Student: The target is the toxin MazF from Bacillota: MNKTNFTEGDIIFLEFSPTKGHEQRGHRPGVIVSNDTYHQKTGMYLVCPISTNNKDFPLHIALEGTKDVKGKIFCEHVRAMDLDARNAKKIEECPPNILESVKNIIQLFLI

The starting nanobody, numbered sequentially along its chain, is: QVQLQESGGGLVQAGGSLRLSCAASGRGFRSYVMGWFRQAPGKEREFVATVNRNGTLIVYADFVKGRFTLSRDNAKNMVYLQMNSLKPEDTAVYYCGAFSLRFRDGDWSLISYWGQGTQVTVSS

This is the structural model for those sequences.
Amino acid sequence: MNKTNFTEGDIIFLEFSPTKGHEQRGHRPGVIVSNDTYHQKTGMYLVCPISTNNKDFPLHIALEGTKDVKGKIFCEHVRAMDLDARNAKKIEECPPNILESVKNIIQLFLI
Amino acid sequence: QVQLQESGGGLVQAGGSLRLSCAASGRGFRSYVMGWFRQAPGKEREFVATVNRNGTLIVYADFVKGRFTLSRDNAKNMVYLQMNSLKPEDTAVYYCGAFSLRFRDGDWSLISYWGQGTQVTVSS
């Protein structure tokens, strides 16, 4: 059994399926926003999808300074996912300043 | 529903200051994340600053670099943007926005309300 070990800030490629309504479909990149403790305790990761879609949400965070993955991080679509079951592969790392912005935007609606 | 009215825009010389105000009327002001956005001609509306419901977390766009200060007054239903050290590139229509996330039927959706905007023009 191959156990993947992603960390916070990893940009991964995975299948976002099944979907419902207007959610992202198919094979998409995403960024891990959860810490290692969350994974150790749950076996899951919190993942925000990355898309070039023109969906109008004023607080999507542009992904800058990356080599391979382009688009915006959809902070409002964070999902808990079992990445071992989804054949996820790491592509690159999210720049730390962008990762902090994503987490701060999510926090605006929590507190 | 909430209605938002911006004020405080105008013409100012580079290096100057302006204070933008956003007055909210209607119900539920304290339930919204509040923010300022701006749109220059031919560009997309861009994020400037946002504040959470109780005013304890403020997020600024990188270009602000300490020049702007956002605050909210929940007793008066007001949001303020103090803009200092203004530059010609700050010229834009500035919009007040109110935002809430709603989870319904398995989906998240953003509920957004916008003001009409106030023009800020910074001459060199």
């Amino acid at each position: 059994m191959n156990k993947t070990n992603f960390t916070e800030g990893d940009i991964i490629f995975l299948e976002f399926s099944p979907t419902k309504g207007h959610e992202q479909r198919g094979h998409r990149p995403g960024v891990i926003v959860s810490n290692d403790t969350y994974h150790q305790k749950t076996g899951m990761y919190l993942v925000c999808p990355i898309s070039t879609n023109n969906k109008d949400f004023p607080l999507h965070i542009a992904l800058e300074g990356t080599k391979d993955v382009k688009g915006k991080i959809f902070c409002e679509h964070v999902r808990a996912m079992d990445l071992d079951a989804r054949n996820a592969k790491k592509i690159e790392e999210c720049p730390p300043n962008i990762l902090e912005s994503v987490k701060n935007i999510i926090q605006l609606f929590l507190i | 529903q909430v209605q938002l009215q911006e004020s405080g825009g105008g013409l100012v010389q580079a290096g100057g200051s302006l204070r933008l105000s956003c007055a909210a009327s209607g119900r539920g002001f304290r339930s919204y994340v509040m923010g300022w956005f701006r749109q220059a001609p031919g560009k997309e509306r861009e994020f400037v600053a946002t504040v959470n419901r109780n005013g304890t977390l403020i997020v600024y766009a990188d270009f602000v670099k300490g020049r702007f200060t956002l605050s909210r007054d929940n007793a008066k239903n007001m949001v303020y943007l103090q803009m200092n050290s203004l530059k010609p590139e700050d010229t834009a229509v500035y919009y007040c926005g109110a935002f809430s996330l709603r989870f319904r039927d398995g989906d998240w959706s953003l509920i957004s309300y916008w003001g009409q905007g106030t023009q800020v023009t910074v001459s060199s």

Tutor: Every structure and binding effect here is computed, and none is measured.

Student: The first mutant changes the binder's valine 59 to threonine, phenylalanine 99 to glycine and glycine 106 to glutamine. Val59 rests on target Asn104 and Leu108, Phe99 on target Pro58 and Phe109, and Gly106 has no steady partner. These would impair recognition. True?

Tutor: True, recognition is predicted to suffer. No reliable pose emerges. Losing the ring at 99 may leave a hydrophobic gap, though the substitutions cannot be separated.

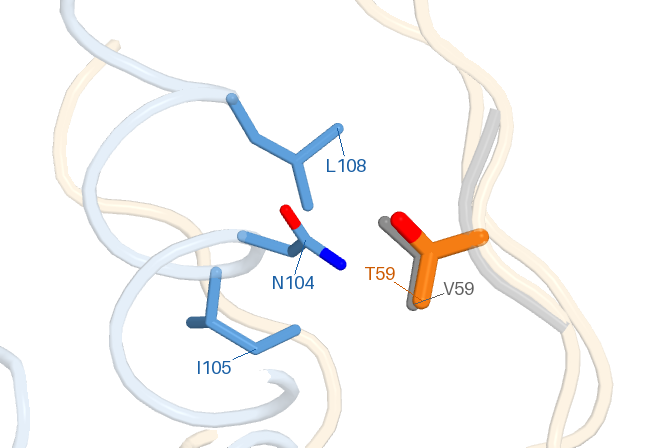
Valine 59 to threonine, overlaid on the earlier pose near target Asn104, Ile105 and Leu108, with old side chains gray, new ones orange and target residues blue. Throughout, dashed lines are the polar contacts of just the one model drawn; some don't hold up in repeat predictions, and the text doesn't count them.

Student: Classify asparagine 52 to aspartate, leucine 57 to histidine and leucine 101 to isoleucine: enhancing, neutral or detrimental? Asn52 and Leu57 touch target Leu108 and Ile111, Leu57 also target Gln107, and Leu101 target Phe109.

Tutor: Detrimental, by prediction. The placement becomes uncertain, perhaps because charge and polarity suit those greasy residues poorly.

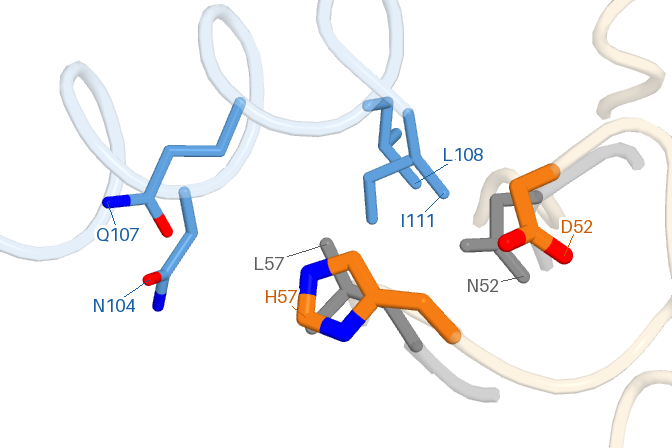
Leucine 57 to histidine and asparagine 52 to aspartate, near target Gln107, Leu108 and Ile111.

Student: What does asparagine 52 to aspartate do alongside valine 33 to isoleucine and leucine 57 to threonine? Val33, in CDR1, contacts target Leu108 and Phe109.

Tutor: It weakens predicted binding, again without a trustworthy pose. Aspartate is a recurring suspect, but threonine also offers less hydrophobic surface than leucine.

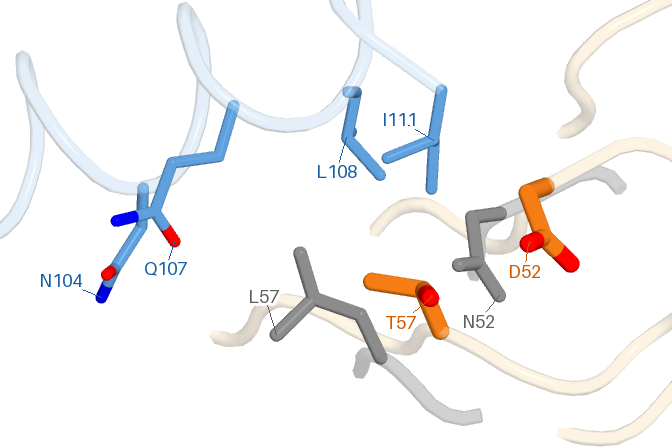
Leucine 57 to threonine and asparagine 52 to aspartate, beside target Leu108 and Ile111.

Student: If asparagine 52 and arginine 53 both became phenylalanine, would binding suffer? Arg53 only grazes target Phe109, Leu110 and Ile111.

Tutor: Yes, it is expected to suffer. The complex is poorly defined, and these CDR2 positions may lack room for two rings.

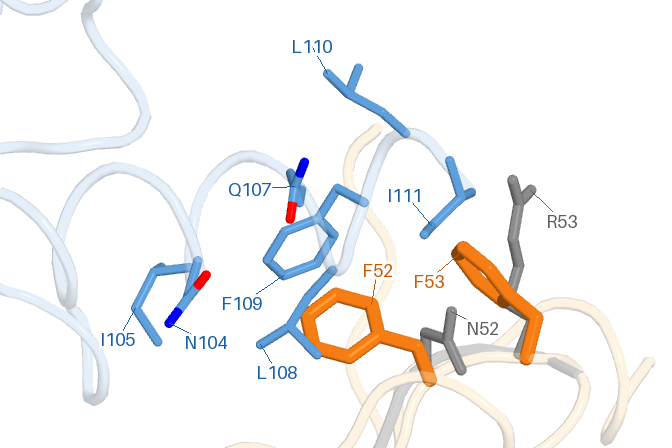
Phenylalanines at 52 and 53, overlaid on the earlier pose near target Leu108 through Ile111.

Student: Is the mutant with phenylalanine 103 to tyrosine and leucine 110 to phenylalanine stronger or weaker than the running best? In CDR3, Phe103 has no stable contact, while Leu110 meets target Phe57 and Phe109.

Tutor: Neither, its predicted binding is about on par, so the starting design stays. Tyr103 remains unengaged, and Phe110 keeps target Phe57 but exchanges target Phe109 for Pro58, apparently an even trade.

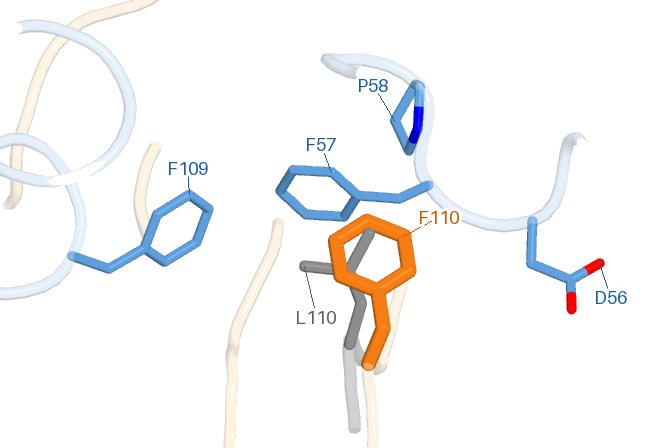
Leucine 110 to phenylalanine, among target Phe57, Pro58 and Phe109.

Student: Threonine 50 to lysine, asparagine 52 to aspartate and leucine 101 to methionine would impair recognition. True? Thr50 just brushes target Leu59 and Leu108.

Tutor: True, as modelled, and no dependable pose results. Burying charges against leucines is probably costly.

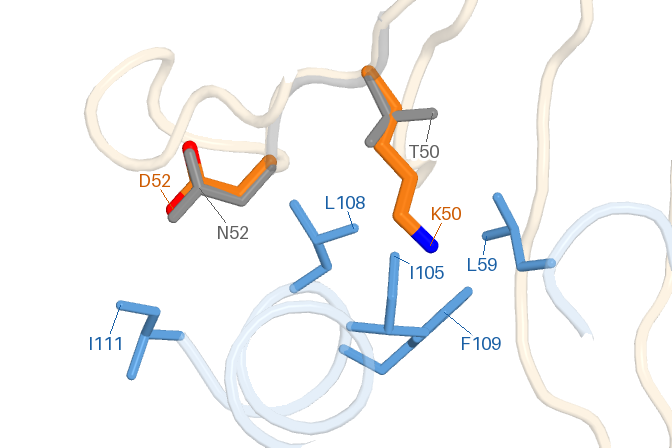
Threonine 50 to lysine and asparagine 52 to aspartate, overlaid on the earlier pose near target Leu59 and Leu108.

Student: How would you classify threonine 50 to isoleucine with leucine 57 to phenylalanine? Both old residues border target Leu108, Thr50 only lightly.

Tutor: Enhancing, by prediction, and this becomes the running best. Ile50 now sits firmly against target Leu108, while binder Phe57 keeps leucine's partners and adds target Asn104. Together they probably cover this helix more fully.

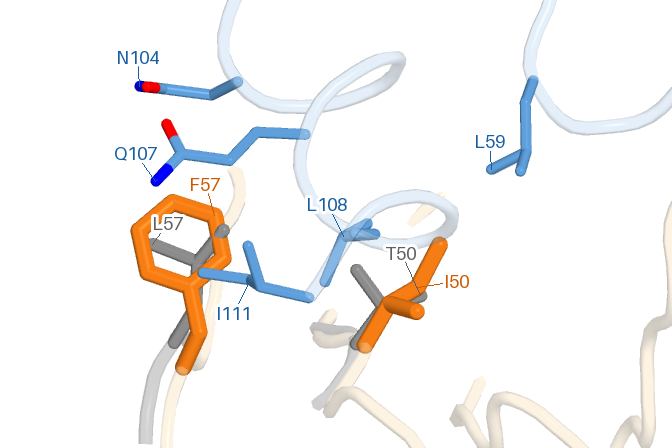
Leucine 57 to phenylalanine and threonine 50 to isoleucine, near target Leu59, Asn104 and Leu108.

Student: What do valine 33 to isoleucine, phenylalanine 57 to isoleucine and leucine 110 to arginine do? Binder Leu110 currently lies against target Phe57, Pro58 and Phe109.

Tutor: They weaken computed binding and leave the pose unresolved. Charge in that hydrophobic cluster is a plausible cause, as is losing the ring at 57.

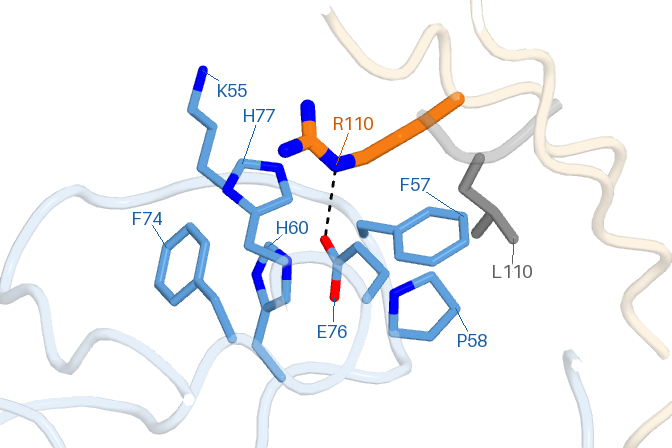
Leucine 110 to arginine, near target Phe57, Pro58 and Glu76.

Student: Would binding suffer with phenylalanine 99 to leucine and tryptophan 108 to arginine? Phe99 contacts target Pro58 and Phe109, and Trp108 skims target Glu76, His77 and Val78.

Tutor: No, it is predicted to improve, and both carry forward. Leu99 meets target Leu59 and Phe109, and Arg108 hydrogen bonds to the backbone of target Val78. Better fit or the new polar anchor could be responsible, despite binder Glu44 now approaching the like-charged target Asp56.

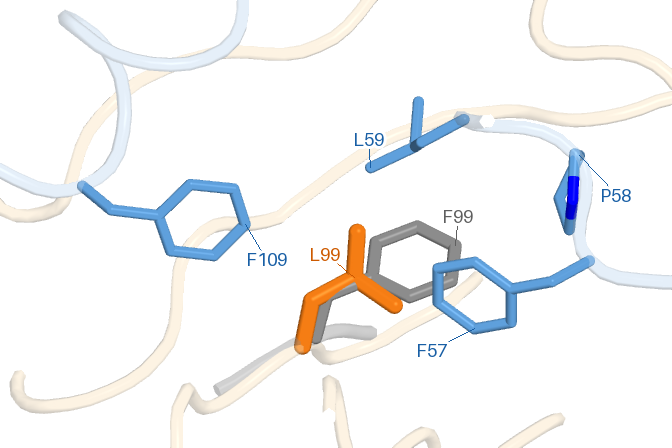
Phenylalanine 99 to leucine, among target Phe57, Pro58, Leu59 and Phe109.

Student: Is the serine 112 to aspartate mutant stronger or weaker than the running best? Ser112 has only a glancing contact with target Phe57.

Tutor: Neither, the prediction is about level, so serine stays. Asp112 finds no lasting partner, and binder Glu44 is no longer close to target Asp56. The charge is probably tolerated because it stays exposed.

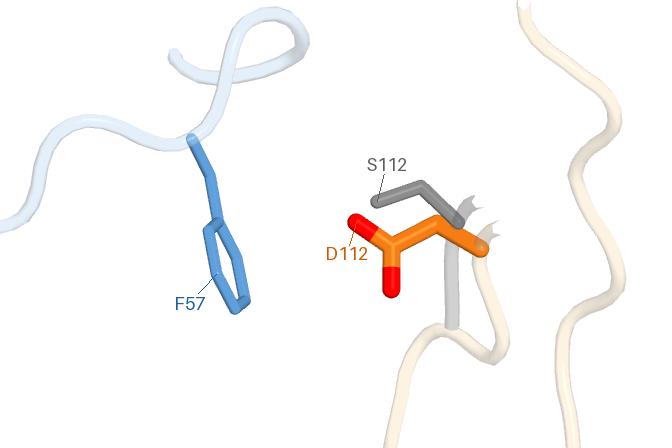
Serine 112 to aspartate, beside target Phe57.

Student: Isoleucine 50 to tyrosine, asparagine 52 to tryptophan and serine 109 to arginine would impair recognition. True? Ile50 touches target Leu59 and Leu108, Asn52 now hydrogen bonds to the target Ile111 backbone, and Ser109 has no regular partner.

Tutor: True, and the predicted loss is large. No convincing pose forms. Bulky rings likely crowd this snug patch, and tryptophan cannot mimic asparagine's bonding geometry.

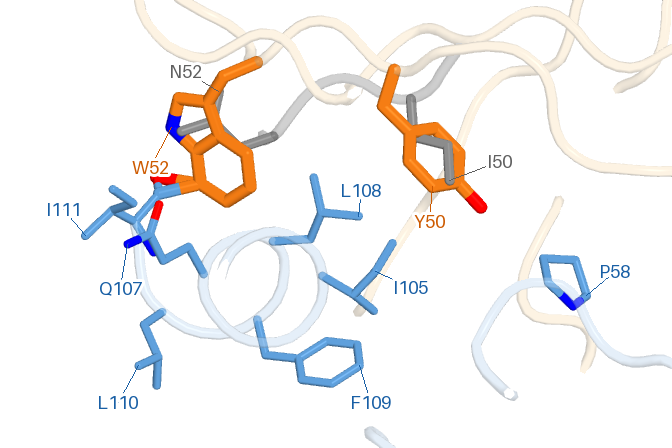
Asparagine 52 to tryptophan and isoleucine 50 to tyrosine, near target Leu108, Phe109 and Ile111.

Student: Classify leucine 99 to alanine with serine 112 to arginine. Leu99 bridges target Leu59 and Phe109, and Ser112 grazes target Phe57.

Tutor: Detrimental in the prediction. Ala99 keeps only target Phe109, and Arg112 makes no steady contact. Alanine seems too short to span the gap, though arginine may contribute.

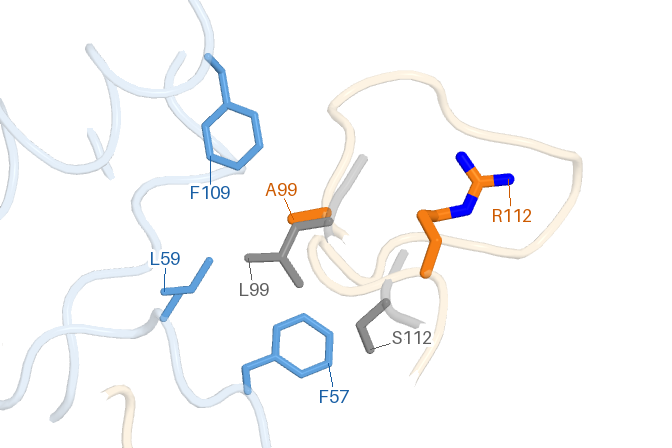
Leucine 99 to alanine and serine 112 to arginine, near target Phe57, Leu59 and Phe109.

Student: What do methionine 34 to isoleucine, isoleucine 111 to threonine and serine 112 to alanine do? Of these, only Ser112 reaches the target, faintly, at Phe57.

Tutor: They strengthen predicted binding, and all three join the running best. Ala112 settles against target Phe57, Thr111 brushes it, and Ile34 stays off the interface. Binder Arg108 also gains a hydrogen bond to the target Glu76 backbone. CDR3 may sit better, but no one substitution can take the credit.

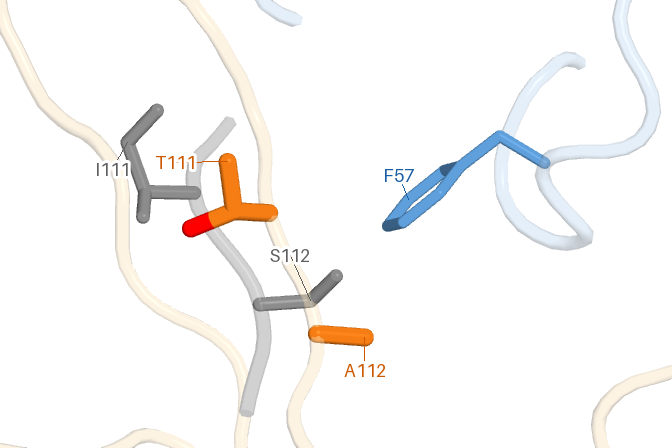
Serine 112 to alanine and isoleucine 111 to threonine, beside target Phe57.

Student: Would binding suffer with isoleucine 50 to leucine and phenylalanine 57 to isoleucine? Ile50 contacts target Leu59 and Leu108, and binder Phe57 covers target Asn104, Gln107, Leu108 and Ile111.

Tutor: Yes, modelled binding suffers. Leu50 keeps the same partners, but Ile57 misses target Asn104. Binder Asn52 also loses its hold on target Ile111, and Arg108 its bond to target Glu76. The ring may help seat the whole interface.

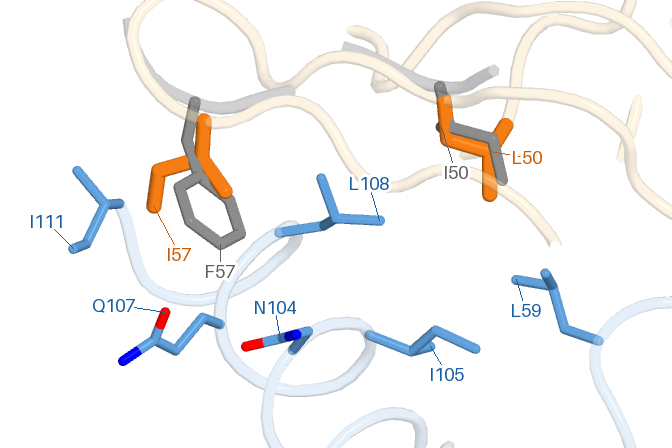
Phenylalanine 57 to isoleucine and isoleucine 50 to leucine, near target Leu59, Asn104 and Leu108.

Student: Is the aspartate 105 to asparagine mutant stronger or weaker than the running best? Asp105, in CDR3, has no consistent target contact.

Tutor: Stronger, by prediction, and it is kept. Asn105 just reaches target Lys20, and binder Leu99 adds target Phe57. Removing the charge may let the loop settle, but these contacts do not clearly explain the gain.

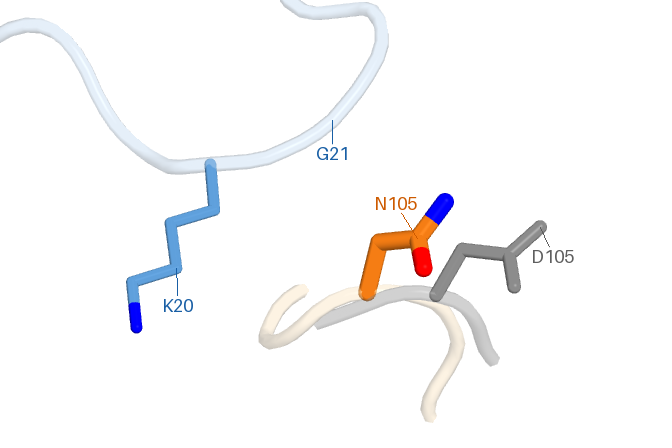
Aspartate 105 to asparagine, near target Lys20 and Gly21.

Student: Arginine 108 to leucine, leucine 110 to phenylalanine and alanine 112 to leucine would impair recognition. True? Arg108 hydrogen bonds with target Glu76, His77 and Val78. Leu110 touches target Phe57, Leu59, Glu76 and Phe109, and Ala112 target Phe57.

Tutor: True, with a large predicted drop. Leu108 loses those bonds and merely grazes target Glu76, Phe110 loses target Leu59, and Leu112 shifts to target Pro58. Framework contacts from Phe37 and Arg45 are lost too. Since Phe110 was tolerated earlier, the missing arginine or bulk at 112 seems likelier to blame.

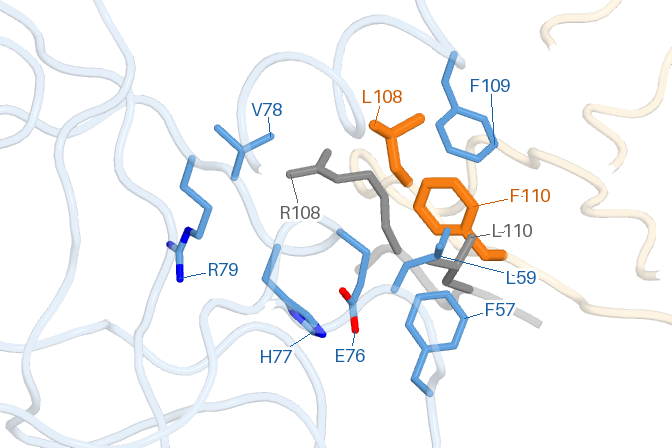
Leucine 110 to phenylalanine and arginine 108 to leucine, near target Phe57, Glu76, His77 and Val78.

Student: Classify valine 33 to methionine, valine 59 to glutamate and leucine 99 to tryptophan. Both valines touch target Leu108, and Leu99 nestles among target Phe57, Leu59 and Phe109.

Tutor: Strongly detrimental, by prediction, with no credible pose. Larger side chains probably overfill the core, while glutamate brings charge against a leucine.

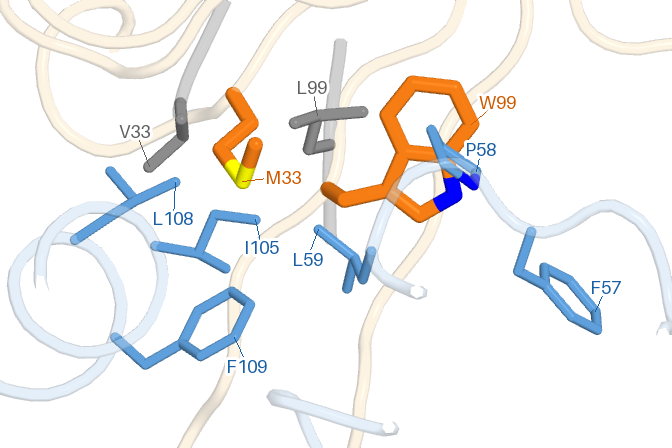
Valine 33 to methionine and leucine 99 to tryptophan, near target Leu59, Leu108 and Phe109.

Student: What do phenylalanine 57 to isoleucine and arginine 108 to tyrosine do? The ring spans target Asn104, Gln107, Leu108 and Ile111, and the arginine bonds to the target's Glu76 to Val78 stretch.

Tutor: They weaken predicted binding sharply. Ile57 retains only target Leu108 and Ile111, and Tyr108 leans on target Val78 without hydrogen bonding. Binder Arg53 replaces Asn52 in bonding to the target Ile111 backbone, which apparently cannot offset two loosened anchors.

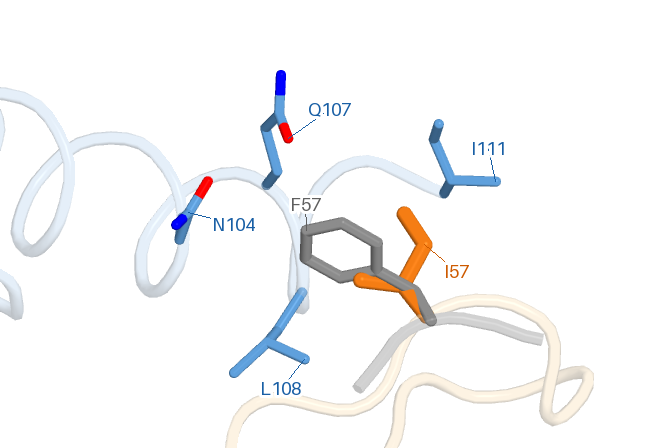
Phenylalanine 57 to isoleucine, near target Asn104, Gln107, Leu108 and Ile111.

Student: Would binding suffer with leucine 110 to tyrosine? That leucine sits among target Phe57, Leu59, Glu76 and Phe109.

Tutor: Yes, it is computed to suffer. Tyr110 hydrogen bonds to the backbone of target Asp56 and Phe57 and touches target Pro58, but gives up target Leu59, Glu76 and Phe109. The new bonds seem not to repay the lost packing.

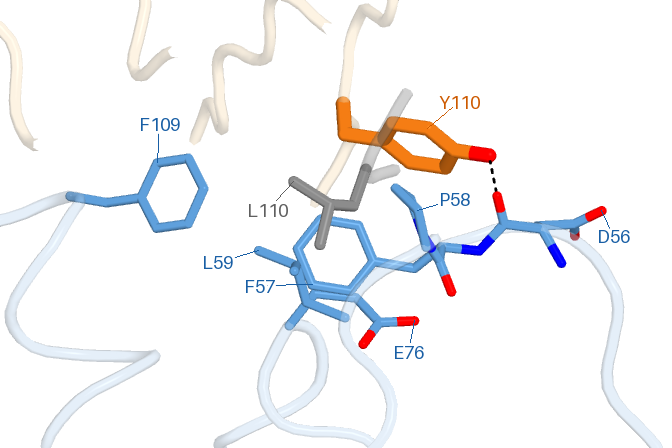
Leucine 110 to tyrosine, among target Asp56, Phe57, Pro58 and Phe109.

Student: Which design is best overall, and what does this target want?

Tutor: The best carries Ile34, Ile50, Phe57, Leu99, Asn105, Arg108, Thr111 and Ala112. It is predicted to bind far better than the start, with moderate confidence in its interface: QVQLQESGGGLVQAGGSLRLSCAASGRGFRSYVIGWFRQAPGKEREFVAIVNRNGTFIVYADFVKGRFTLSRDNAKNMVYLQMNSLKPEDTAVYYCGALSLRFRNGDRSLTAYWGQGTQVTVSS

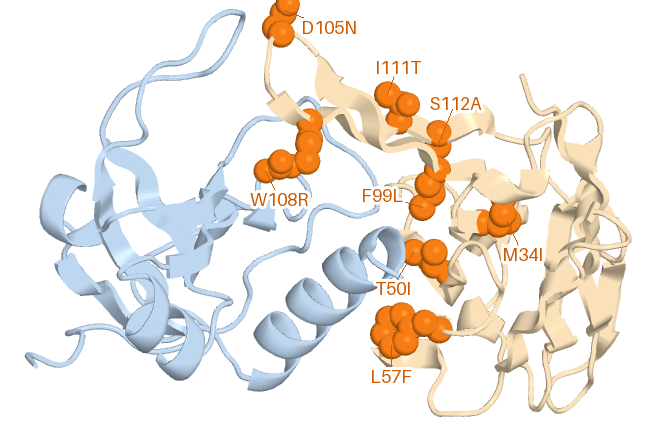
The final complex, with the target pale blue, the binder pale orange and the substituted side chains as orange spheres.

Tutor: The predictions favor close hydrophobic coverage of two neighboring patches. Around the helix bearing target Leu108 and Phe109, they favor binder valines at 33 and 59, isoleucine at 50 and an aromatic ring at 57, with Asn52 bonding to the target Ile111 backbone. Around the target's Phe57, Pro58 and Leu59 loop, they favor binder leucines at 99 and 110 and a small alanine at 112, supported by framework Phe37, Phe47 and Trp114. At the rim, they favor binder Arg108 for hydrogen bonds to the target Glu76 and Val78 backbone, and neutral asparagine over aspartate at 105.

They disfavor charges in the hydrophobic core, bulky rings at binder 50 and 52, a very small or very large residue at 99, and tyrosine at 110. Most of these lessons come from combined substitutions, so the overall pattern is firmer than the preference at any one position.